# Designing a minibinder against a DUF3019 protein

The target is a DUF3019 domain-containing protein from Marinagarivorans.

Target sequence: MLSSYSYCDNTTVTLTIKPKVCVLSSAEELCQDELQISWHSNNTRNLCLYQKNEPVPLACWEKASEGSHNMALNTSTSLNFLLRESARNELLASETFEVIHDHKQYRRARRNAWAFF

Starting binder: NKYSVEAHVKIEENGKVIAKAFFIKFKSGDYEAVLLKYKLVNGELEREIILILRAKSKEELLNLMEEEVKGLPPVFREVYERIKKKVLQ

A model of the two together, with the target as the first chain:
């Protein structure tokens, strides 16, 4: 059946977030934005969108091949999003909203691009 | 204090992300590249910022990226090539 063969999770379901990254400078403490989360599948699915380590889903869909969810961001840390099929709670896709603390990067950076390496 | 993402790359292996990069232009005119490495540790995806580079132009930043990836895991050569293609188109 078409639905049974579609469980090749890296090629049949895509999860997209916008924006994908937030760079925090010394003048900014939190990423404040609106995150647009969307997914698409070649076949119909019963699935839910989760934030990692949160038991309550952000949204669920039944017999759908695409969906979207918007949420407000107010974070200083990266956020992980998981798309799971409802029947066995199987992970179909994941994405990360990446928070980069640019004002702290020198403690771990090996070198700068400036002329004085 | 705003910036635009001029290019981003994500590389996967066996359905798992192993590397990302962001090529960023700040309102000041400065450019920044952030290279990220990922690996699974006990079933959890762990992120490492492997390199942050800054330059005054995109060409200068691309040149620095080309040099720096020589000392990084091979996947970052592919990251560089994909970023270069997107930035220069």
């Amino acid at each position: 059946m078409l639905s049974s063969y579609s469980y090749c999770d890296n090629t049949t379901v895509t999860l997209t977030i916008k924006p994908k990254v937030c760079v925090l400078s010394s003048a900014e403490e939190l990423c404040q934005d609106e995150l647009q989360i969307s997914w698409h599948s070649n076949n119909t699915r019963n699935l839910c969108l989760y934030q990692k380590n949160e038991p309550v889903p952000l949204a669920c869909w039944e017999k759908a091949s695409e969906g979207s969810h918007n949420m407000a961001l107010n974070t200083s840390t990266s956020l992980n999003f998981l798309l799971r099929e409802s029947a066995r709670n199987e992970l179909l896709a994941s994405e990360t909203f990446e928070v980069i603390h640019d004002h702290k990067q020198y403690r771990r950076a090996r070198r700068n691009a400036w002329a004085f390496f | 204090n705003k910036y635009s993402v001029e290019a981003h790359v994500k590389i996967e292996e066996n359905g798992k992300v192993i590397a990302k990069a962001f090529f960023i232009k700040f309102k000041s005119g400065d450019y920044e590249a952030v290279l990220l490495k990922y690996k699974l540790v006990n079933g959890e995806l762990e992120r490492e910022i492997i390199l942050i580079l800054r330059a005054k132009s995109k060409e200068e930043l691309l040149n620095l990226m080309e040099e720096e990836v020589k000392g990084l895991p091979p996947v970052f050569r592919e990251v560089y090539e994909r970023i270069k293609k997107k930035v220069l188109q």

All structures and binding changes here are computer predictions, not measurements.

## Variant 1

Q: Give me a call on S4E/K20E/E32L/L36I: keep, cut, or indifferent?

A: Cut; predicted binding falls sharply. The binder's Lys20 forms a salt bridge with target Glu98, so glutamate there probably turns attraction into repulsion. Binder Tyr38 also loses its hydrogen bond to that residue, and Ile36 loses hold of target Ile100. Leu32's new contact with target Val23 does not compensate.

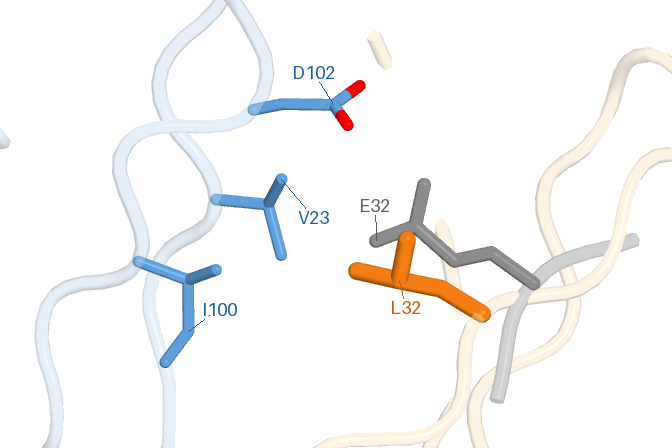
E32L near target Val23, Ile100 and Asp102, with the old side chain gray, the new one orange and target residues blue. The close-ups each come from a single predicted structure, whose polar contacts are dashed; the description keeps to bonds found in a majority of the models.

## Variant 2

Q: Does Y3W/V5K/K10E/E44L strengthen binding?

A: No, predicted binding weakens. Binder Trp3 still rests against the target but lacks tyrosine's hydrogen bond to the target's Val23 backbone. K10E and E44L remove salt bridges to target Glu95 and Lys52, respectively. Any of these losses could contribute.

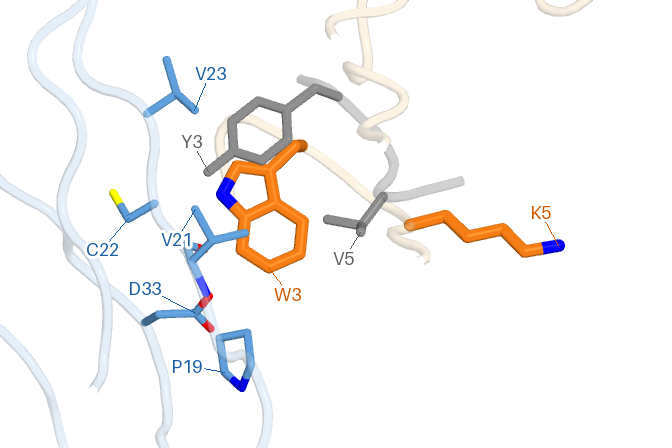
Y3W/V5K near target Pro19, Val21, Cys22 and Val23.

## Variant 3

Q: R47K/L64Q/G71Q/L72E: good idea or bad idea?

A: Neither; modelled binding holds steady, and the incumbent, our best design so far, stays. Lysine at binder position 47, on strand 4, reproduces arginine's salt bridge to target Glu98 and its hydrogen bonds to target Ser78 and the Val99 backbone. Either long, positive side chain seems to serve.

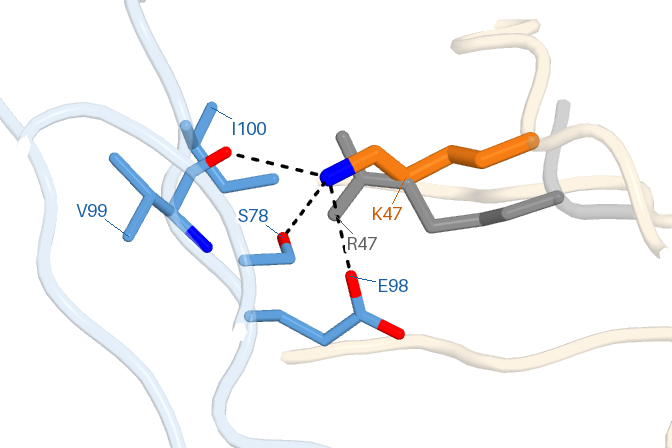
R47K near target Ser78, Glu98 and Val99.

## Variant 4

Q: Is the interaction likely to be reinforced by K20Q/F26W/I52M/L72F?

A: No, likely undermined, and badly. Binder Trp26 gains contact with target Val23 and Asp102, while Met52 only grazes the surface. Neutral Gln20 cannot keep the salt bridge to target Glu98, a plausible cause.

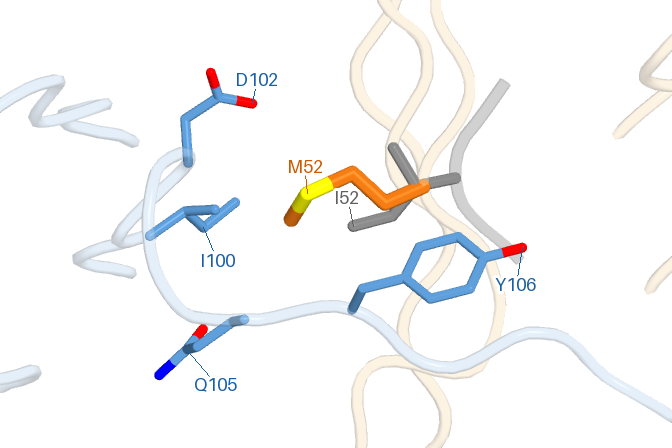
I52M near target Ile100, Asp102, Gln105 and Tyr106.

## Variant 5

Q: How does G15Q/E68Q fare against the incumbent?

A: About equally in the prediction, so neither change is kept. Glu68, on the binder's helix, gives up a salt bridge to target Arg111 that appears dispensable. Neither glutamine makes a lasting contact.

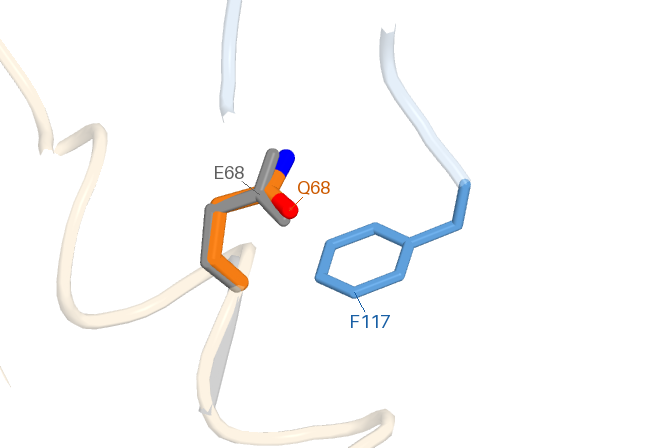
E68Q and target Phe117, with the old binder overlaid on the new pose.

## Variant 6

Q: If the incumbent acquires K20R/L36N, which way does binding move?

A: Far downward, most likely; the model cannot place the binder reliably. Arginine preserves the charge at binder position 20, but polar asparagine replaces a leucine that lies against target Glu98 and Ile100. Either arginine's shape or the lost hydrophobic surface could be responsible.

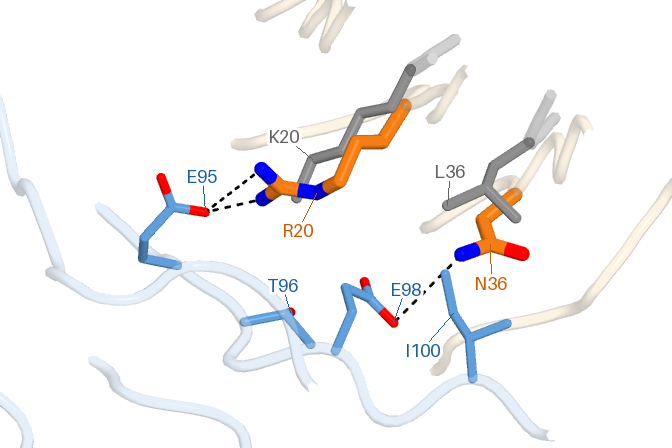
K20R/L36N near target Glu95, Glu98 and Ile100.

## Variant 7

Q: What is your call on F26L/R47Q?

A: Cut; predicted binding is far worse, with no dependable docking arrangement. The binder's Phe26 has no stable contact to lose, whereas its Arg47 pairs with target Glu98. Since lysine is tolerated there, the missing positive charge is the likelier explanation.

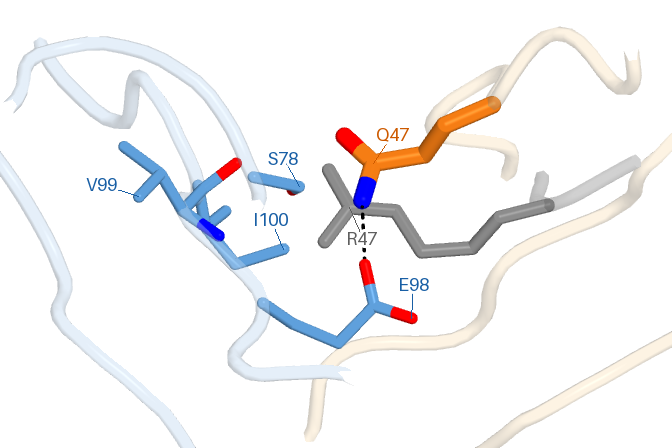
R47Q near target Ser78, Glu98 and Val99.

## Variant 8

Q: Does K16V/E32L/L51F/E66K strengthen binding?

A: Yes, predicted binding strengthens, and this becomes the incumbent. Only Leu32, on binder strand 3, touches the target. It replaces a negative charge near target Asp102 with a nonpolar side chain against Asp102 and Val23, plausibly relieving repulsion. The same change appears in variant 1, so its companions matter.

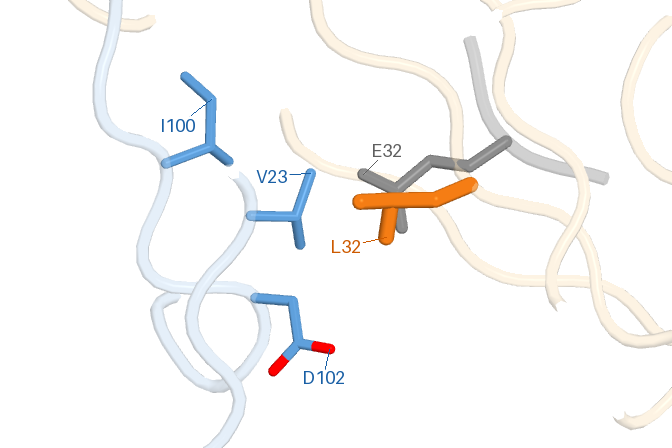
E32L near target Val23, Ile100 and Asp102.

## Variant 9

Q: Is I50T/I52L a good idea or a bad one?

A: A good one; predicted affinity rises, and both changes carry forward. Binder Ile52 only brushes target Ile100 and Asp102, while leucine settles against them, perhaps because it branches farther from the backbone. Thr50 makes no stable contact, though its share cannot be separated.

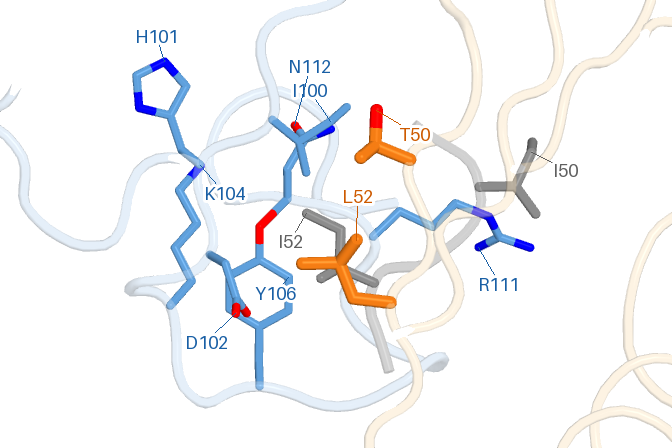
I50T/I52L near target Ile100, Asp102 and Tyr106.

## Variant 10

Q: Is T50E/E68W likely to reinforce the interaction?

A: No, it is likely left as is, and the incumbent stays. Binder Glu50 merely skims target Ile100 and His101, and Trp68 finds no partner for its large ring.

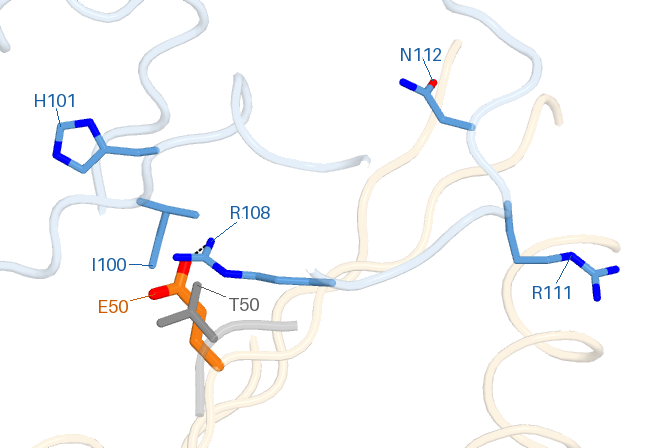
T50E near target Ile100, His101 and Arg108.

## Variant 11

Q: How does K20Y/V34Y compare with the incumbent?

A: Far worse in the model, which finds no trustworthy complex. The binder's Lys20 now bridges target Glu95 and Glu98, which uncharged tyrosine cannot do. A bulky ring replacing binder Val34 may also crowd target Ile100.

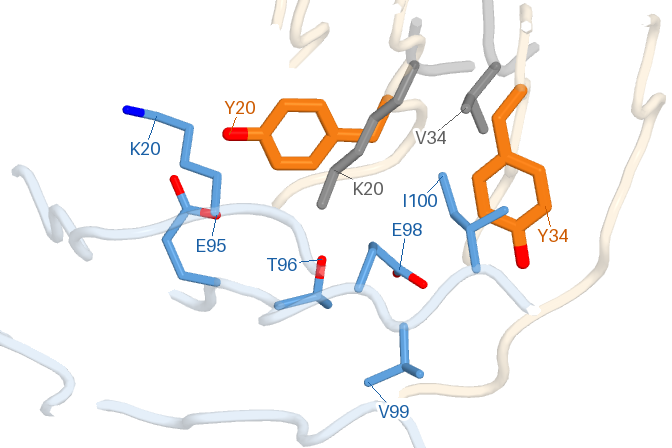
K20Y/V34Y near target Glu95, Glu98 and Ile100.

## Variant 12

Q: Suppose we add K10Y/L36W/T50E/F51D: where does binding go?

A: Downward, most likely. Binder Trp36 retains leucine's partners, and Tyr10 hydrogen-bonds to target Glu98. But binder positions 10 and 20 both lose their salt bridges to target Glu95, which may outweigh that gain.

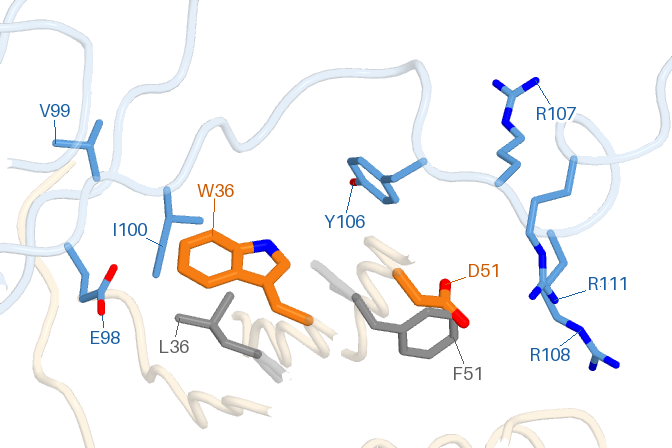
L36W/F51D near target Glu98, Ile100, Tyr106 and Arg111.

## Variant 13

Q: Keep, cut, or indifferent on I24Q/L45D?

A: Cut; computed binding drops steeply. Binder Ile24 lightly touches target Val21 and Val23, and Leu45 grazes target Lys52. With polar replacements the binder repositions, and its Tyr3 loses target Val23 while its Lys20 loses target Glu95. The damage may be largely indirect.

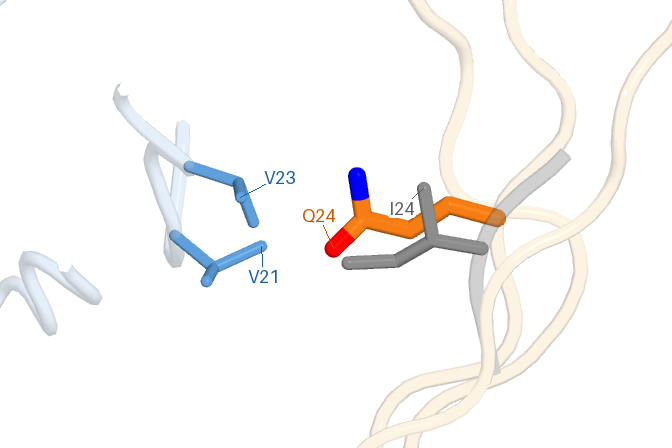
I24Q near target Val21 and Val23.

## Variant 14

Q: Does L45E/T50Y/E68K make binding stronger?

A: No, predicted binding gets weaker. None of the new side chains holds a contact, and binder Leu52 slips off target Ile100. Lys68 might be unwelcome near the target's arginine-rich tail, but the contacts do not establish that.

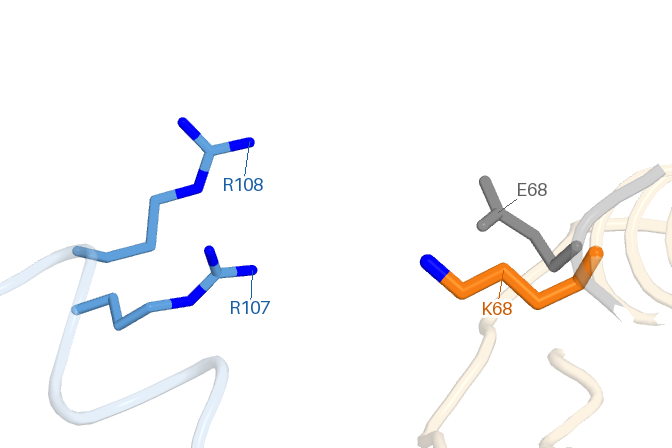
E68K near target Arg107 and Arg108.

## Variant 15

Q: Good idea or bad: F22L/F26H/R47V/I49L?

A: Bad; predicted binding plunges. Phe22, on binder strand 2, spans target Lys20, Val21 and Glu98, whereas the smaller leucine reaches only Glu98. Binder Val47 forfeits arginine's salt bridge to target Glu98. Both losses probably matter.

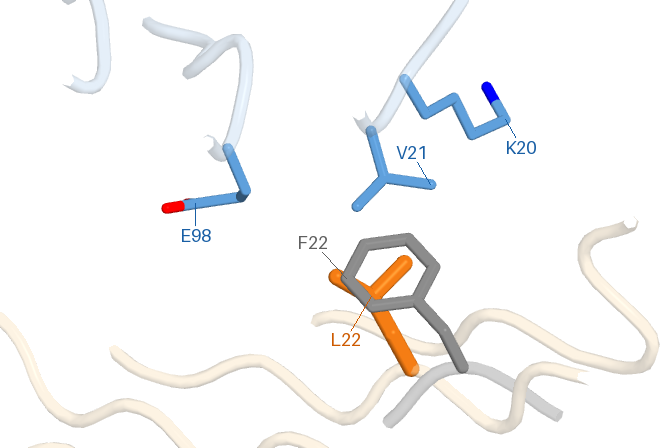
F22L near target Lys20, Val21 and Glu98.

## Variant 16

Q: Is the interaction likely to gain from N1Y/F51D?

A: No, it is likely undermined. The binder's Asn1 makes only glancing contact with target Val23, Ser25 and Glu29, and neither new side chain engages the target. The contacts leave this decline unexplained.

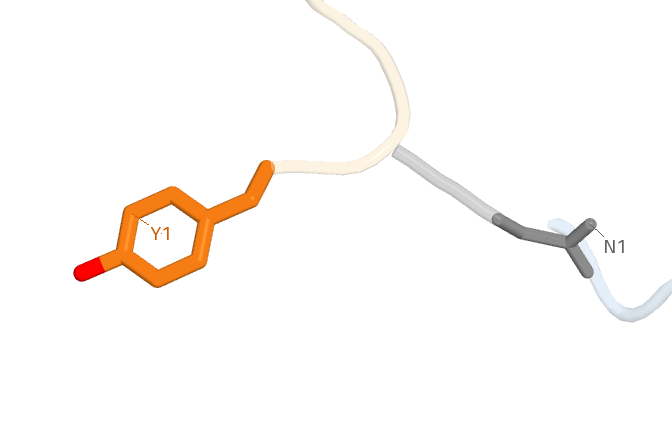
N1Y with the old binder overlaid on the new pose and no target residue close enough to draw.

## Variant 17

Q: How does K20Q/T50L/E68K fare?

A: Worse than the incumbent, by prediction. Binder Gln20 gives up the salt bridges to target Glu95 and Glu98, while Leu50 and Lys68 add no contact. This again suggests that the acidic patch prefers lysine.

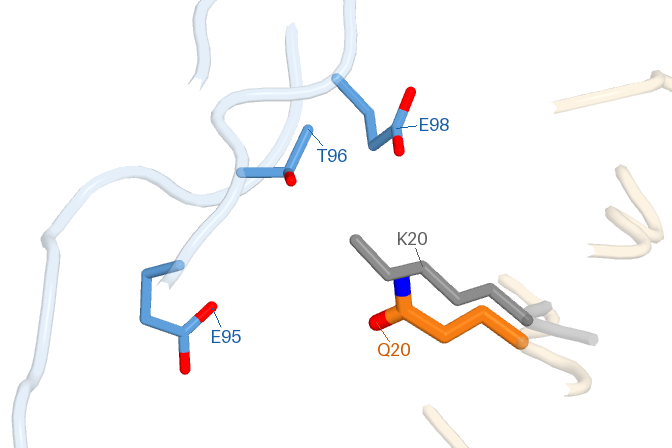
K20Q near target Glu95, Thr96 and Glu98.

## Variant 18

Q: If the incumbent takes on D30T/T50I/F51E, which way does binding move?

A: Upward, most likely, making this the incumbent. Restored binder Ile50 meets target Tyr106, and Glu51 lies against target Arg108, where a negative charge should suit. The binder also shifts, gaining backbone hydrogen bonds to target Ser94 and bringing its Val16 against target Leu91, although its Lys20 releases target Glu98. No single change can claim the gain.

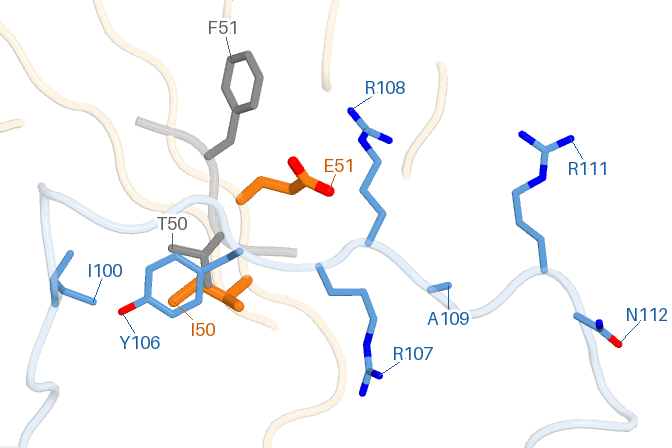
T50I/F51E near target Tyr106, Arg107 and Arg108.

## Variant 19

Q: Your call on F22L/L45S/R47H?

A: Cut; predicted binding is much weaker. Mostly neutral His47 loses the binder's salt bridge from that position to target Glu98, and Ser45 loses a backbone hydrogen bond to target Asn80. Binder Leu22 leaves target Lys20 and Glu98 for Ile100. Binder Lys20 regains its bridge to target Glu98, apparently too little to compensate.

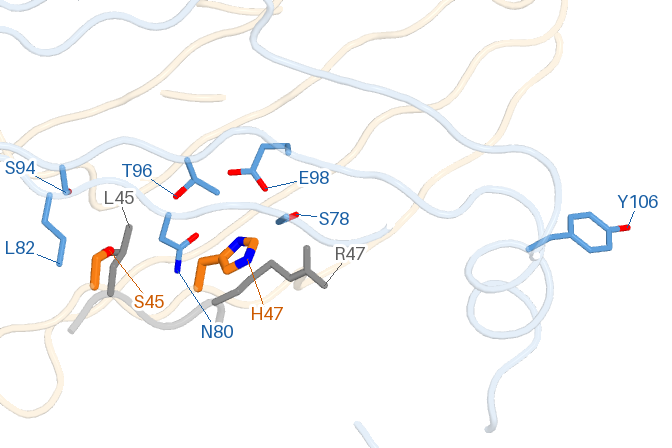
L45S/R47H near target Ser78, Asn80 and Glu98.

## What this target wants

Variant 18 is the best overall, with a confidently modelled interface and predicted binding far better than the start. Its net changes are K16V/D30T/E32L/L51E/I52L/E66K.

Final binder: NKYSVEAHVKIEENGVVIAKAFFIKFKSGTYLAVLLKYKLVNGELEREIIELLRAKSKEELLNLMKEEVKGLPPVFREVYERIKKKVLQ

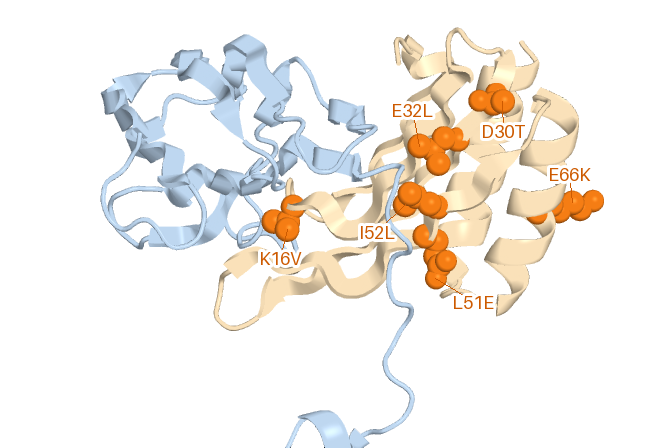
The final complex, with the target pale blue, the binder pale orange and side chains that differ from the start as orange spheres.

The predictions favor positive charge facing target Glu95 and Glu98: lysine at binder positions 10 and 20, and arginine or lysine at 47. Binder Tyr38 adds hydrogen bonds to target Thr96 and Glu98.

They also favor aromatic Tyr3 and Phe22 on the binder against the target's Val21–Val23 strand, with binder Leu36 against target Glu98. Moderate-sized hydrophobic residues, binder Val34, Ile50 and Leu52, cover target Ile100 and Tyr106. Near target Asp102, the preferred binder has uncharged Leu32 and salt-bridging Arg54; near target Arg108, it has Glu51.

The predictions argue against removing those positive charges, shrinking binder Phe22, replacing Leu36, making Ile24 or Leu45 polar, or putting aspartate at binder position 51. Each of these is tested only alongside other changes, so the recurring patterns at positions 20 and 47 are the firmest guide.